Designing a minibinder against DNA distortion polypeptide 3

The target was DNA distortion polypeptide 3, a modulator of plasmid transfer from Enterobacterales.

Target sequence: MKYLVKEFINEKYTKAVNILKDNLKEHYHVFYCVRLSEILFPASEYGTEQFFSDFEKINSISLPVLVFDLKEGVPVIVISLDDVSYCDVLDEMDIDFMKCDSLAELLTSDKLDALFKD

Starting binder sequence: SEARERRIERLAEENPEILSELEEFHGKFGERIEEAFREIARRLFGPEVVAPGFEHLPFYELAVLLLSVLSDEEQEEFLREFRKAAKEIEKQ

Co-folded model of the target and the binder:
Amino acid sequence: MKYLVKEFINEKYTKAVNILKDNLKEHYHVFYCVRLSEILFPASEYGTEQFFSDFEKINSISLPVLVFDLKEGVPVIVISLDDVSYCDVLDEMDIDFMKCDSLAELLTSDKLDALFKD
Amino acid sequence: SEARERRIERLAEENPEILSELEEFHGKFGERIEEAFREIARRLFGPEVVAPGFEHLPFYELAVLLLSVLSDEEQEEFLREFRKAAKEIEKQ
């Protein structure tokens, strides 16, 4: 065996993903550890210094938990269980952000009400 | 918030027997059962499950939310410890 499986996701985030999956409306999907460059692309002209600078910025940012709307094909909200993960690009692109201090906040926060099943 | 209340009611349907047992003890012993519940949850699962903001939730909502974030195995472990504490409270 040439490779080992590393601990990709801890128990806290595993629970968070499962809680969201169980409570979100059907057309929302939960992604863990997605780079911002997977969902955004620079609007600047390809091949320019500005383009590469913008791409390097979004490629350096890893999103902890991303709720994505599969029906509309757009990102909706980023959720973090840690102190750091907010970035100004989220505001610029009108992607919501939520910091949770505990797993139960996922179920009590008003930010997710419109996304949850009735 | 009505949306939150409906969510709590929906989640409560997942563990009706456990919640009935917790409510029975809470009815008999009140605040002592609440303190034991929070202490055991904190001890077994740590601050990531029981945040400071949970201190102000009604006991029923707290119980529903905690059970909703625990696996079946974690629920069994919690109940084992809770029943021990409840028996000690009954003796006092």

None of these binders was made or tested, and every structure and binding effect described here is a prediction.

1. Changing the binder's leucine 11 to tyrosine and glutamate 48 to proline resulted in a large predicted loss of binding. Leu11, in helix 1, had rested against the target's Leu107. Glu48, in a loop, had lain against target Lys12 and formed a backbone-to-backbone hydrogen bond with Leu103. Tyrosine is bulkier than leucine and proline restricts the backbone, so either could have interfered, but the variant could not be placed reliably on the target. The starting sequence remained the working design.

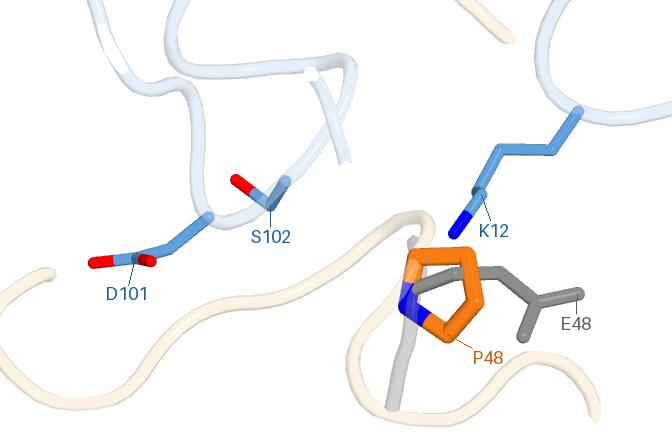
Glutamate 48 to proline near target Lys12, Asp101 and Ser102, with the old side chain in gray, the new one in orange and the target's residues in blue. The close-ups each come from a single predicted structure, whose polar contacts are dashed; the text goes by what most predictions agree on, which may be fewer bonds.

2. The variant with arginine 7 to tryptophan and serine 68 to methionine was predicted to be a weaker binder than the working design. Arg7, in helix 1, had formed a salt bridge with target Asp113, hydrogen-bonded to the backbone of Leu107, and touched Leu107 and Phe116. Ser68, in helix 5, had only grazed Leu107. Tryptophan cannot form that salt bridge, a plausible cost, though no dependable model of the complex emerged to show the new contacts. Neither substitution was kept.

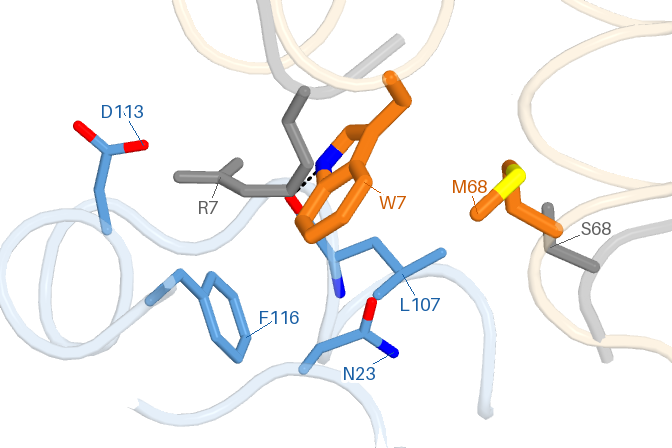
Arginine 7 to tryptophan and serine 68 to methionine, with target Asn23, Leu107, Asp113 and Phe116.

3. After the substitution of alanine 51 to serine, the computed affinity was about the same. Both side chains at this loop position merely brushed target Ser102, so the added hydroxyl apparently found no steady partner. Nearby, binder Val49 gained a backbone hydrogen bond with target Ala104, without evident benefit. The working design kept alanine.

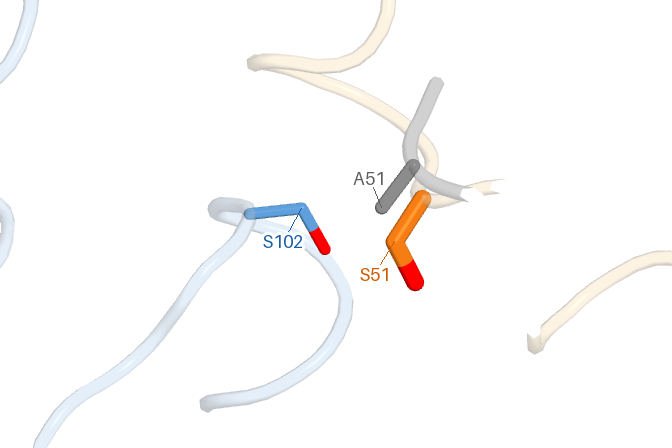
Alanine 51 to serine beside target Ser102.

4. Together, leucine 11 to methionine and glutamate 48 to methionine made the binder bind worse in the prediction. The new contacts were too uncertain to read. Methionine is hydrophobic but more flexible than leucine, and may have fitted target Leu107 less well; at position 48 it removed a negative charge near target Lys12. As in round 1, the two positions changed together and their effects could not be separated. Both substitutions were dropped.

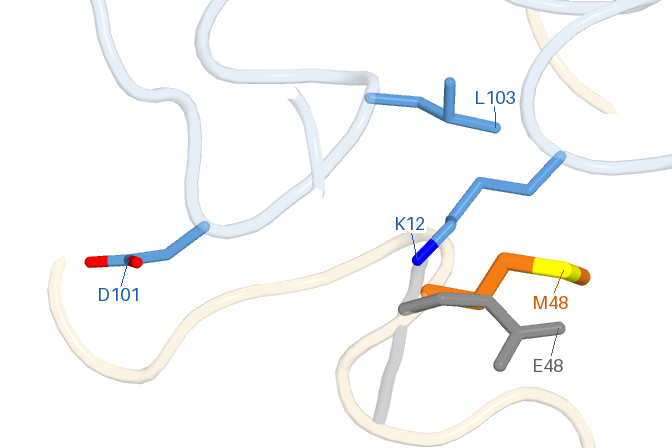
Glutamate 48 to methionine, with target Lys12, Asp101 and Leu103.

5. With arginine 7 to lysine and arginine 10 to tyrosine, modelled binding got much worse. Arg10, also in helix 1, had hydrogen-bonded to target Asn23. Lysine kept the charge at position 7, but it lacks arginine's broad guanidinium group, which can reach Asp113 and the Leu107 backbone at once. With no trustworthy placement of the variant, either substitution could have been responsible, and both arginines stayed.

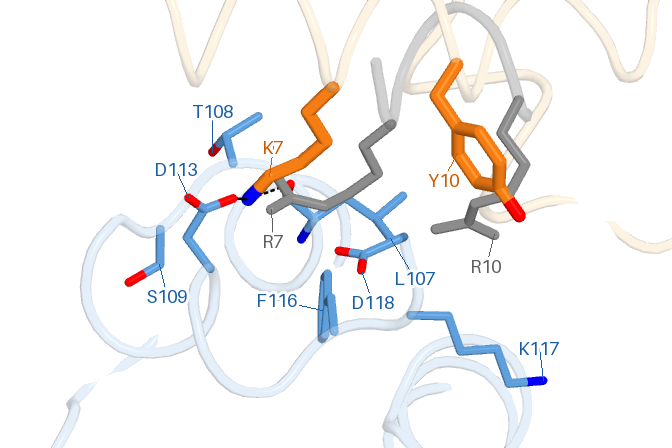
Arginine 7 to lysine and arginine 10 to tyrosine, with target residues including Leu107, Asp113 and Phe116.

6. The binder bearing arginine 4 to leucine and phenylalanine 54 to valine was predicted to engage the target more tightly than the working design did. In helix 1, Leu4 lay against target Thr108, as arginine had. In helix 4, Val54 took over the contact with target Ala104, and the Val49 backbone bond to Ala104 reappeared. Compact nonpolar side chains may have suited these small target residues better, although neither substitution could be credited alone. This variant became the working design.

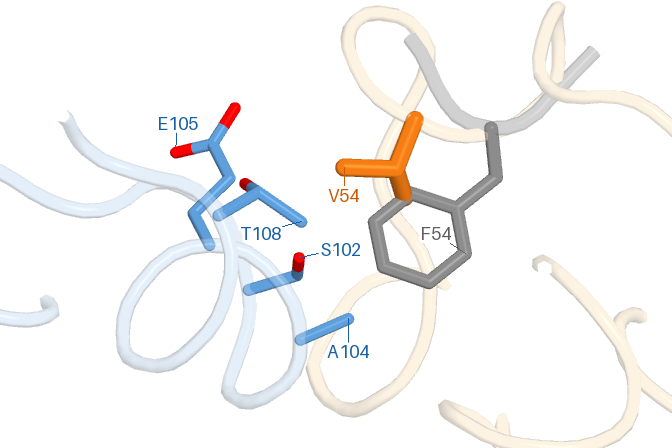
Phenylalanine 54 to valine, with target Ser102, Ala104, Glu105 and Thr108.

7. Changing leucine 57 to phenylalanine resulted in a predicted improvement in binding. From its loop, Leu57 had scarcely reached target Thr108, whereas the larger ring made firm contact. Threonine carries a methyl group as well as a hydroxyl, and covering more of that partly nonpolar surface probably explained the gain. Phe57 was carried forward.

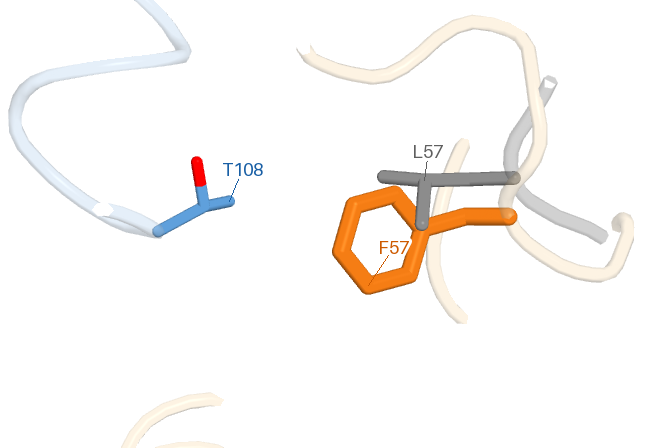
Leucine 57 to phenylalanine beside target Thr108.

8. As a variant of the working design, arginine 7 to phenylalanine was expected to be a far weaker binder. No reliable bound arrangement was found. Phenylalanine might in principle lie against target Phe116, but it can supply neither the salt bridge to Asp113 nor the hydrogen bond to the Leu107 backbone. Because this substitution came alone, it was direct evidence that position 7 mattered, most likely through those polar contacts. Arg7 was retained.

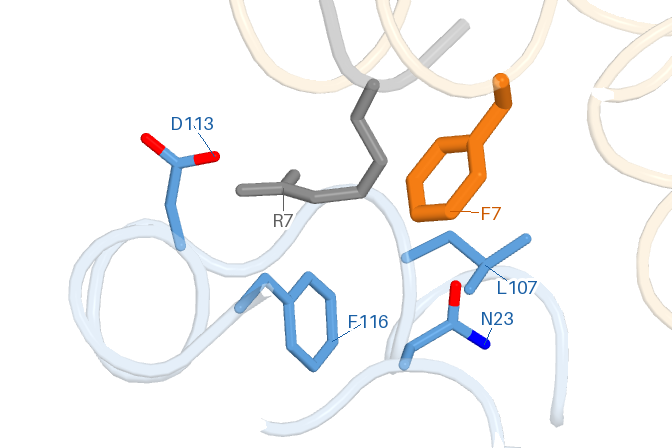
Arginine 7 to phenylalanine, with target Asn23, Leu107, Asp113 and Phe116.

9. After valine 49 to glutamine and alanine 51 to lysine, the predicted affinity was lower. Gln49 lost the backbone bond to target Ala104 and only skimmed Ser102, Leu103 and Ala104. Lys51 made no lasting contact, even though alanine had lightly touched Ser102 and the acidic Asp101. Binder Glu48 also lost its backbone bond to Leu103, suggesting that the pair had loosened the loop's hold on the target. The working design was unchanged.

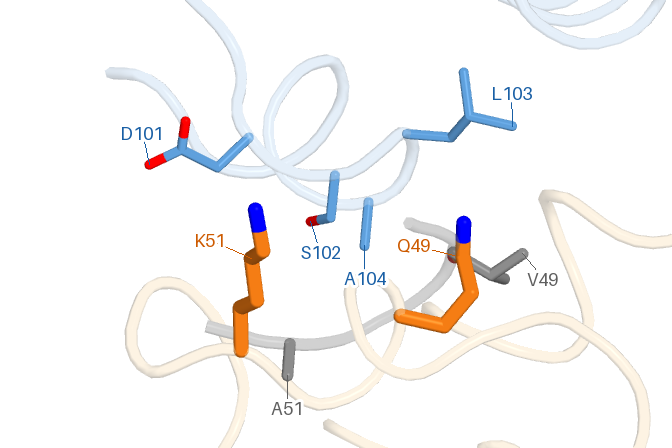
Valine 49 to glutamine and alanine 51 to lysine, with target Asp101, Ser102, Leu103 and Ala104.

10. Alanine 51 to serine, now in the updated working design, made no appreciable difference to computed binding. Alanine's glancing contacts with target Asp101 and Ser102 gave way to equally faint ones with Ser102 and Glu105. Again the hydroxyl formed no steady hydrogen bond, and the substitution was not adopted.

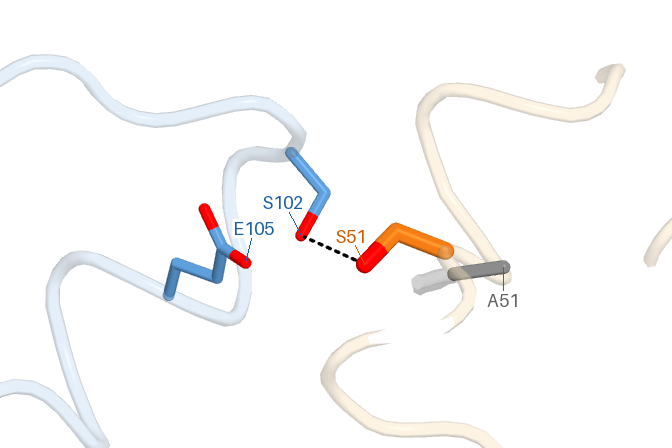
Alanine 51 to serine, with target Ser102 and Glu105.

11. With arginine 7 to asparagine and leucine 65 to histidine, predicted binding got far worse. Leu65, in helix 5, had sat against target Leu107 and Thr108. The variant's position on the target was uncertain, so the explanation rested on chemistry: asparagine is short and uncharged, a poor partner for Asp113, while histidine brings a polar ring to a largely nonpolar contact. Either or both could have contributed, and neither was kept.

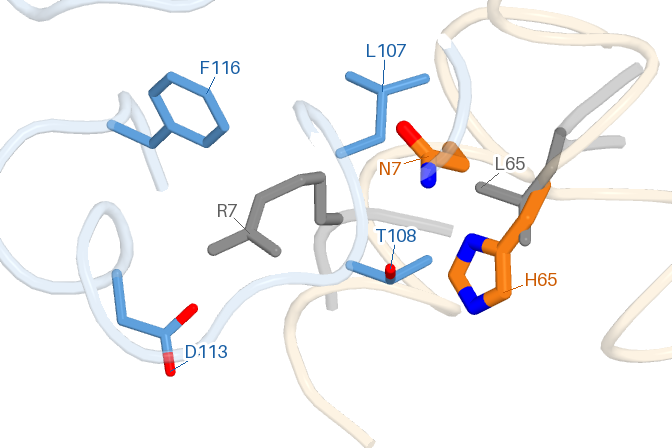
Arginine 7 to asparagine and leucine 65 to histidine, laid onto the earlier design's pose, with target Leu107, Thr108, Asp113 and Phe116.

12. The binder bearing leucine 4 to asparagine engaged the target much less tightly, by prediction, than the working design did. Asn4 still touched target Thr108 and added a hydrogen bond to its backbone, while the backbone of binder Val69 gained one to target Lys15. These contacts did not explain the loss. Possibly leucine's nonpolar surface was worth more than a bond that must compete with water; asparagine also favors helices less. Leu4 stayed.

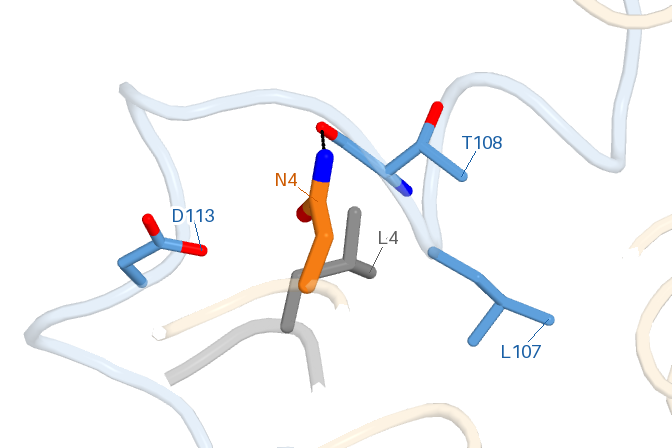
Leucine 4 to asparagine, with target Leu107, Thr108 and Asp113.

13. Changing leucine 4 to arginine and alanine 51 to proline resulted in a modelled loss of binding. The restored Arg4 touched target Thr108, hydrogen-bonded to its backbone and formed a salt bridge with Asp110, and Pro51 settled against Ser102. However, binder Ala3 lost contact with target Asp113, and Val54 with Ala104. The result fitted a preference for leucine at position 4, though proline may have contributed. The pair was discarded.

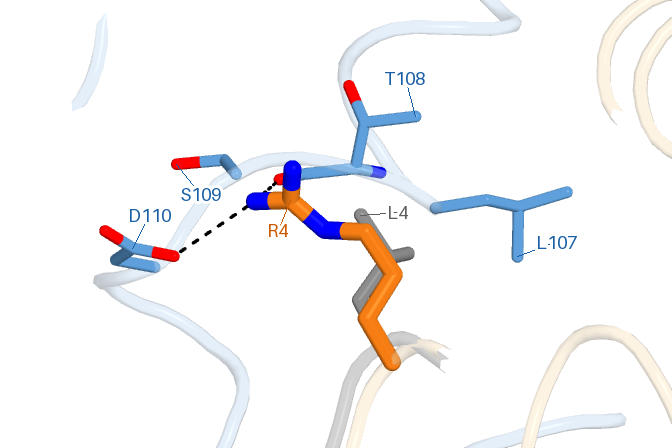
Leucine 4 to arginine, with target Leu107, Thr108, Ser109 and Asp110.

14. As a variant of the working design, glutamate 48 to aspartate was predicted to be about as effective a binder. By this stage Glu48 held only its backbone bond to target Leu103. The shorter Asp48 preserved it and also met target Lys12, forming a salt bridge. Such ion pairs often yield little, because both charges must give up water, and that may have applied here. Glu48 remained.

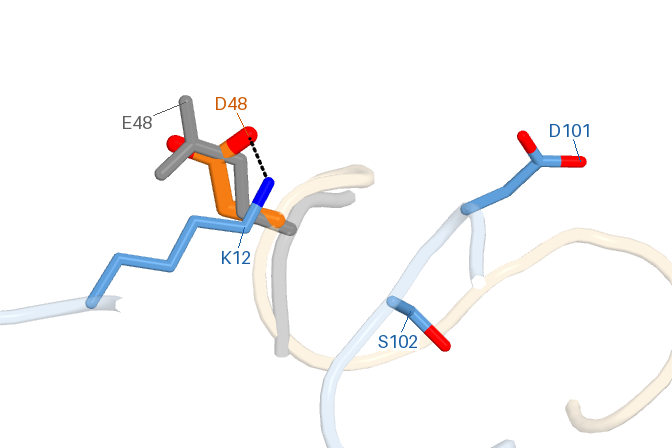
Glutamate 48 to aspartate, with target Lys12, Asp101 and Ser102.

15. After valine 49 to tyrosine, the expected affinity was higher. Valine had contributed only its backbone bond to target Ala104. Tyr49 kept that bond and laid its side chain against target Lys15 and Leu103. An aromatic ring can cover both leucine and the hydrocarbon stem of lysine, which probably explained the gain, and which the polar glutamine of round 9 had not achieved. Tyr49 entered the working design.

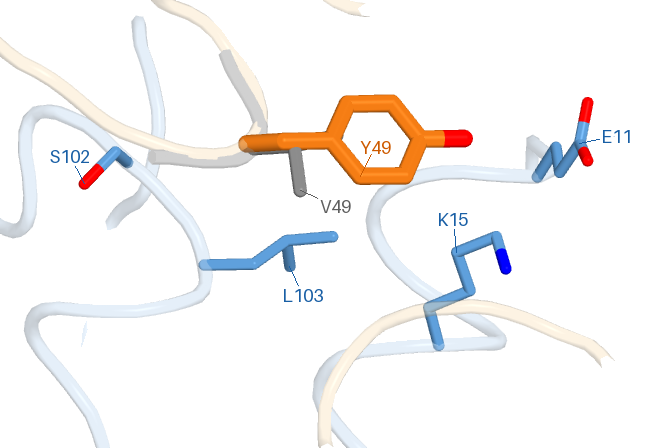
Valine 49 to tyrosine, with target Glu11, Lys15, Ser102 and Leu103.

16. Together, alanine 51 to serine and glycine 53 to serine made the binder bind better in the prediction. Ala51 now rested against target Asp101, with its backbone hydrogen-bonded to Ser102; Ser51 kept these contacts and added a side-chain bond to Ser102. In helix 4, Gly53 had made no steady contact, whereas Ser53 hydrogen-bonded to target Glu105. Binder Arg7 lost its nonpolar contact with target Leu107 but held its polar ones. Ser51 alone had been neutral earlier, but the loop had since changed, so either hydroxyl or both could have helped. Both were kept.

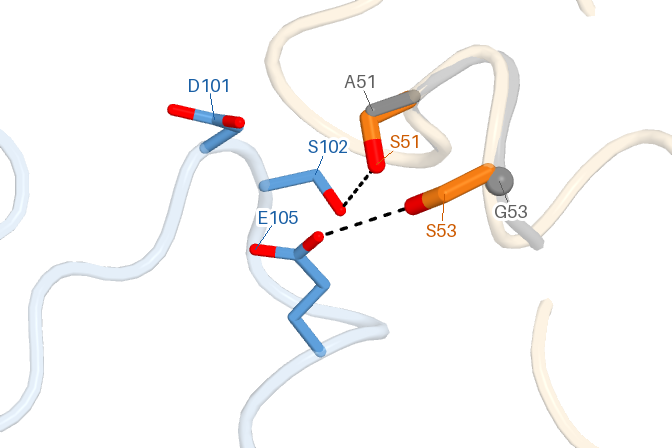
Alanine 51 to serine and glycine 53 to serine, with target Asp101, Ser102 and Glu105.

The design from round 16 was the best overall, combining Leu4, Tyr49, Ser51, Ser53, Val54 and Phe57. It was predicted to bind far better than the starting design, and its interface was modelled with confidence.

Final binder sequence: SEALERRIERLAEENPEILSELEEFHGKFGERIEEAFREIARRLFGPEYVSPSVEHFPFYELAVLLLSVLSDEEQEEFLREFRKAAKEIEKQ

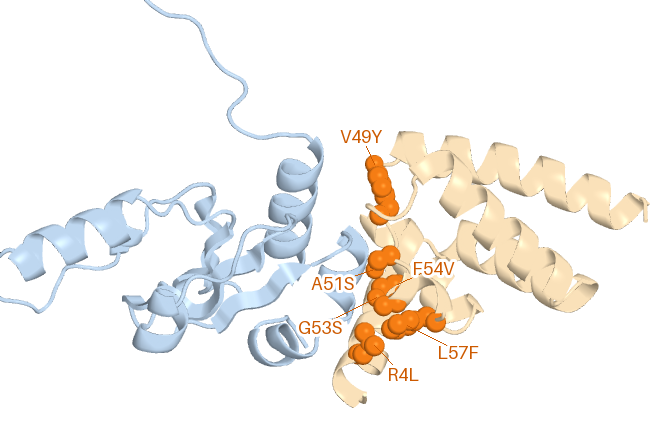
The final complex, with the target in pale blue, the binder in pale orange and the side chains that differ from the start as orange spheres.

The predictions favored nonpolar cover for the target's Leu103, Ala104, Leu107 and Thr108. On the binder, this meant leucine at position 4 and aromatic rings at 49 and 57, supported by Leu11, Val54 and Leu65, whose individual contributions were never isolated. Val69 against target Ile19 and Leu103 was never varied, nor was the Glu74 salt bridge to target Lys15.

Among polar contacts, the predictions favored arginine at binder position 7, joining target Asp113 to the Leu107 backbone, with Arg10 reaching Asn23. They also favored keeping the backbone of binder residues 48 and 49 bonded to target Leu103 and Ala104, and pairing serines at 51 and 53 with target Ser102 and Glu105. They argued against replacing Arg7, putting polar residues at position 4, or loosening the loop around position 49. An added hydrogen bond or salt bridge did not by itself ensure better predicted binding.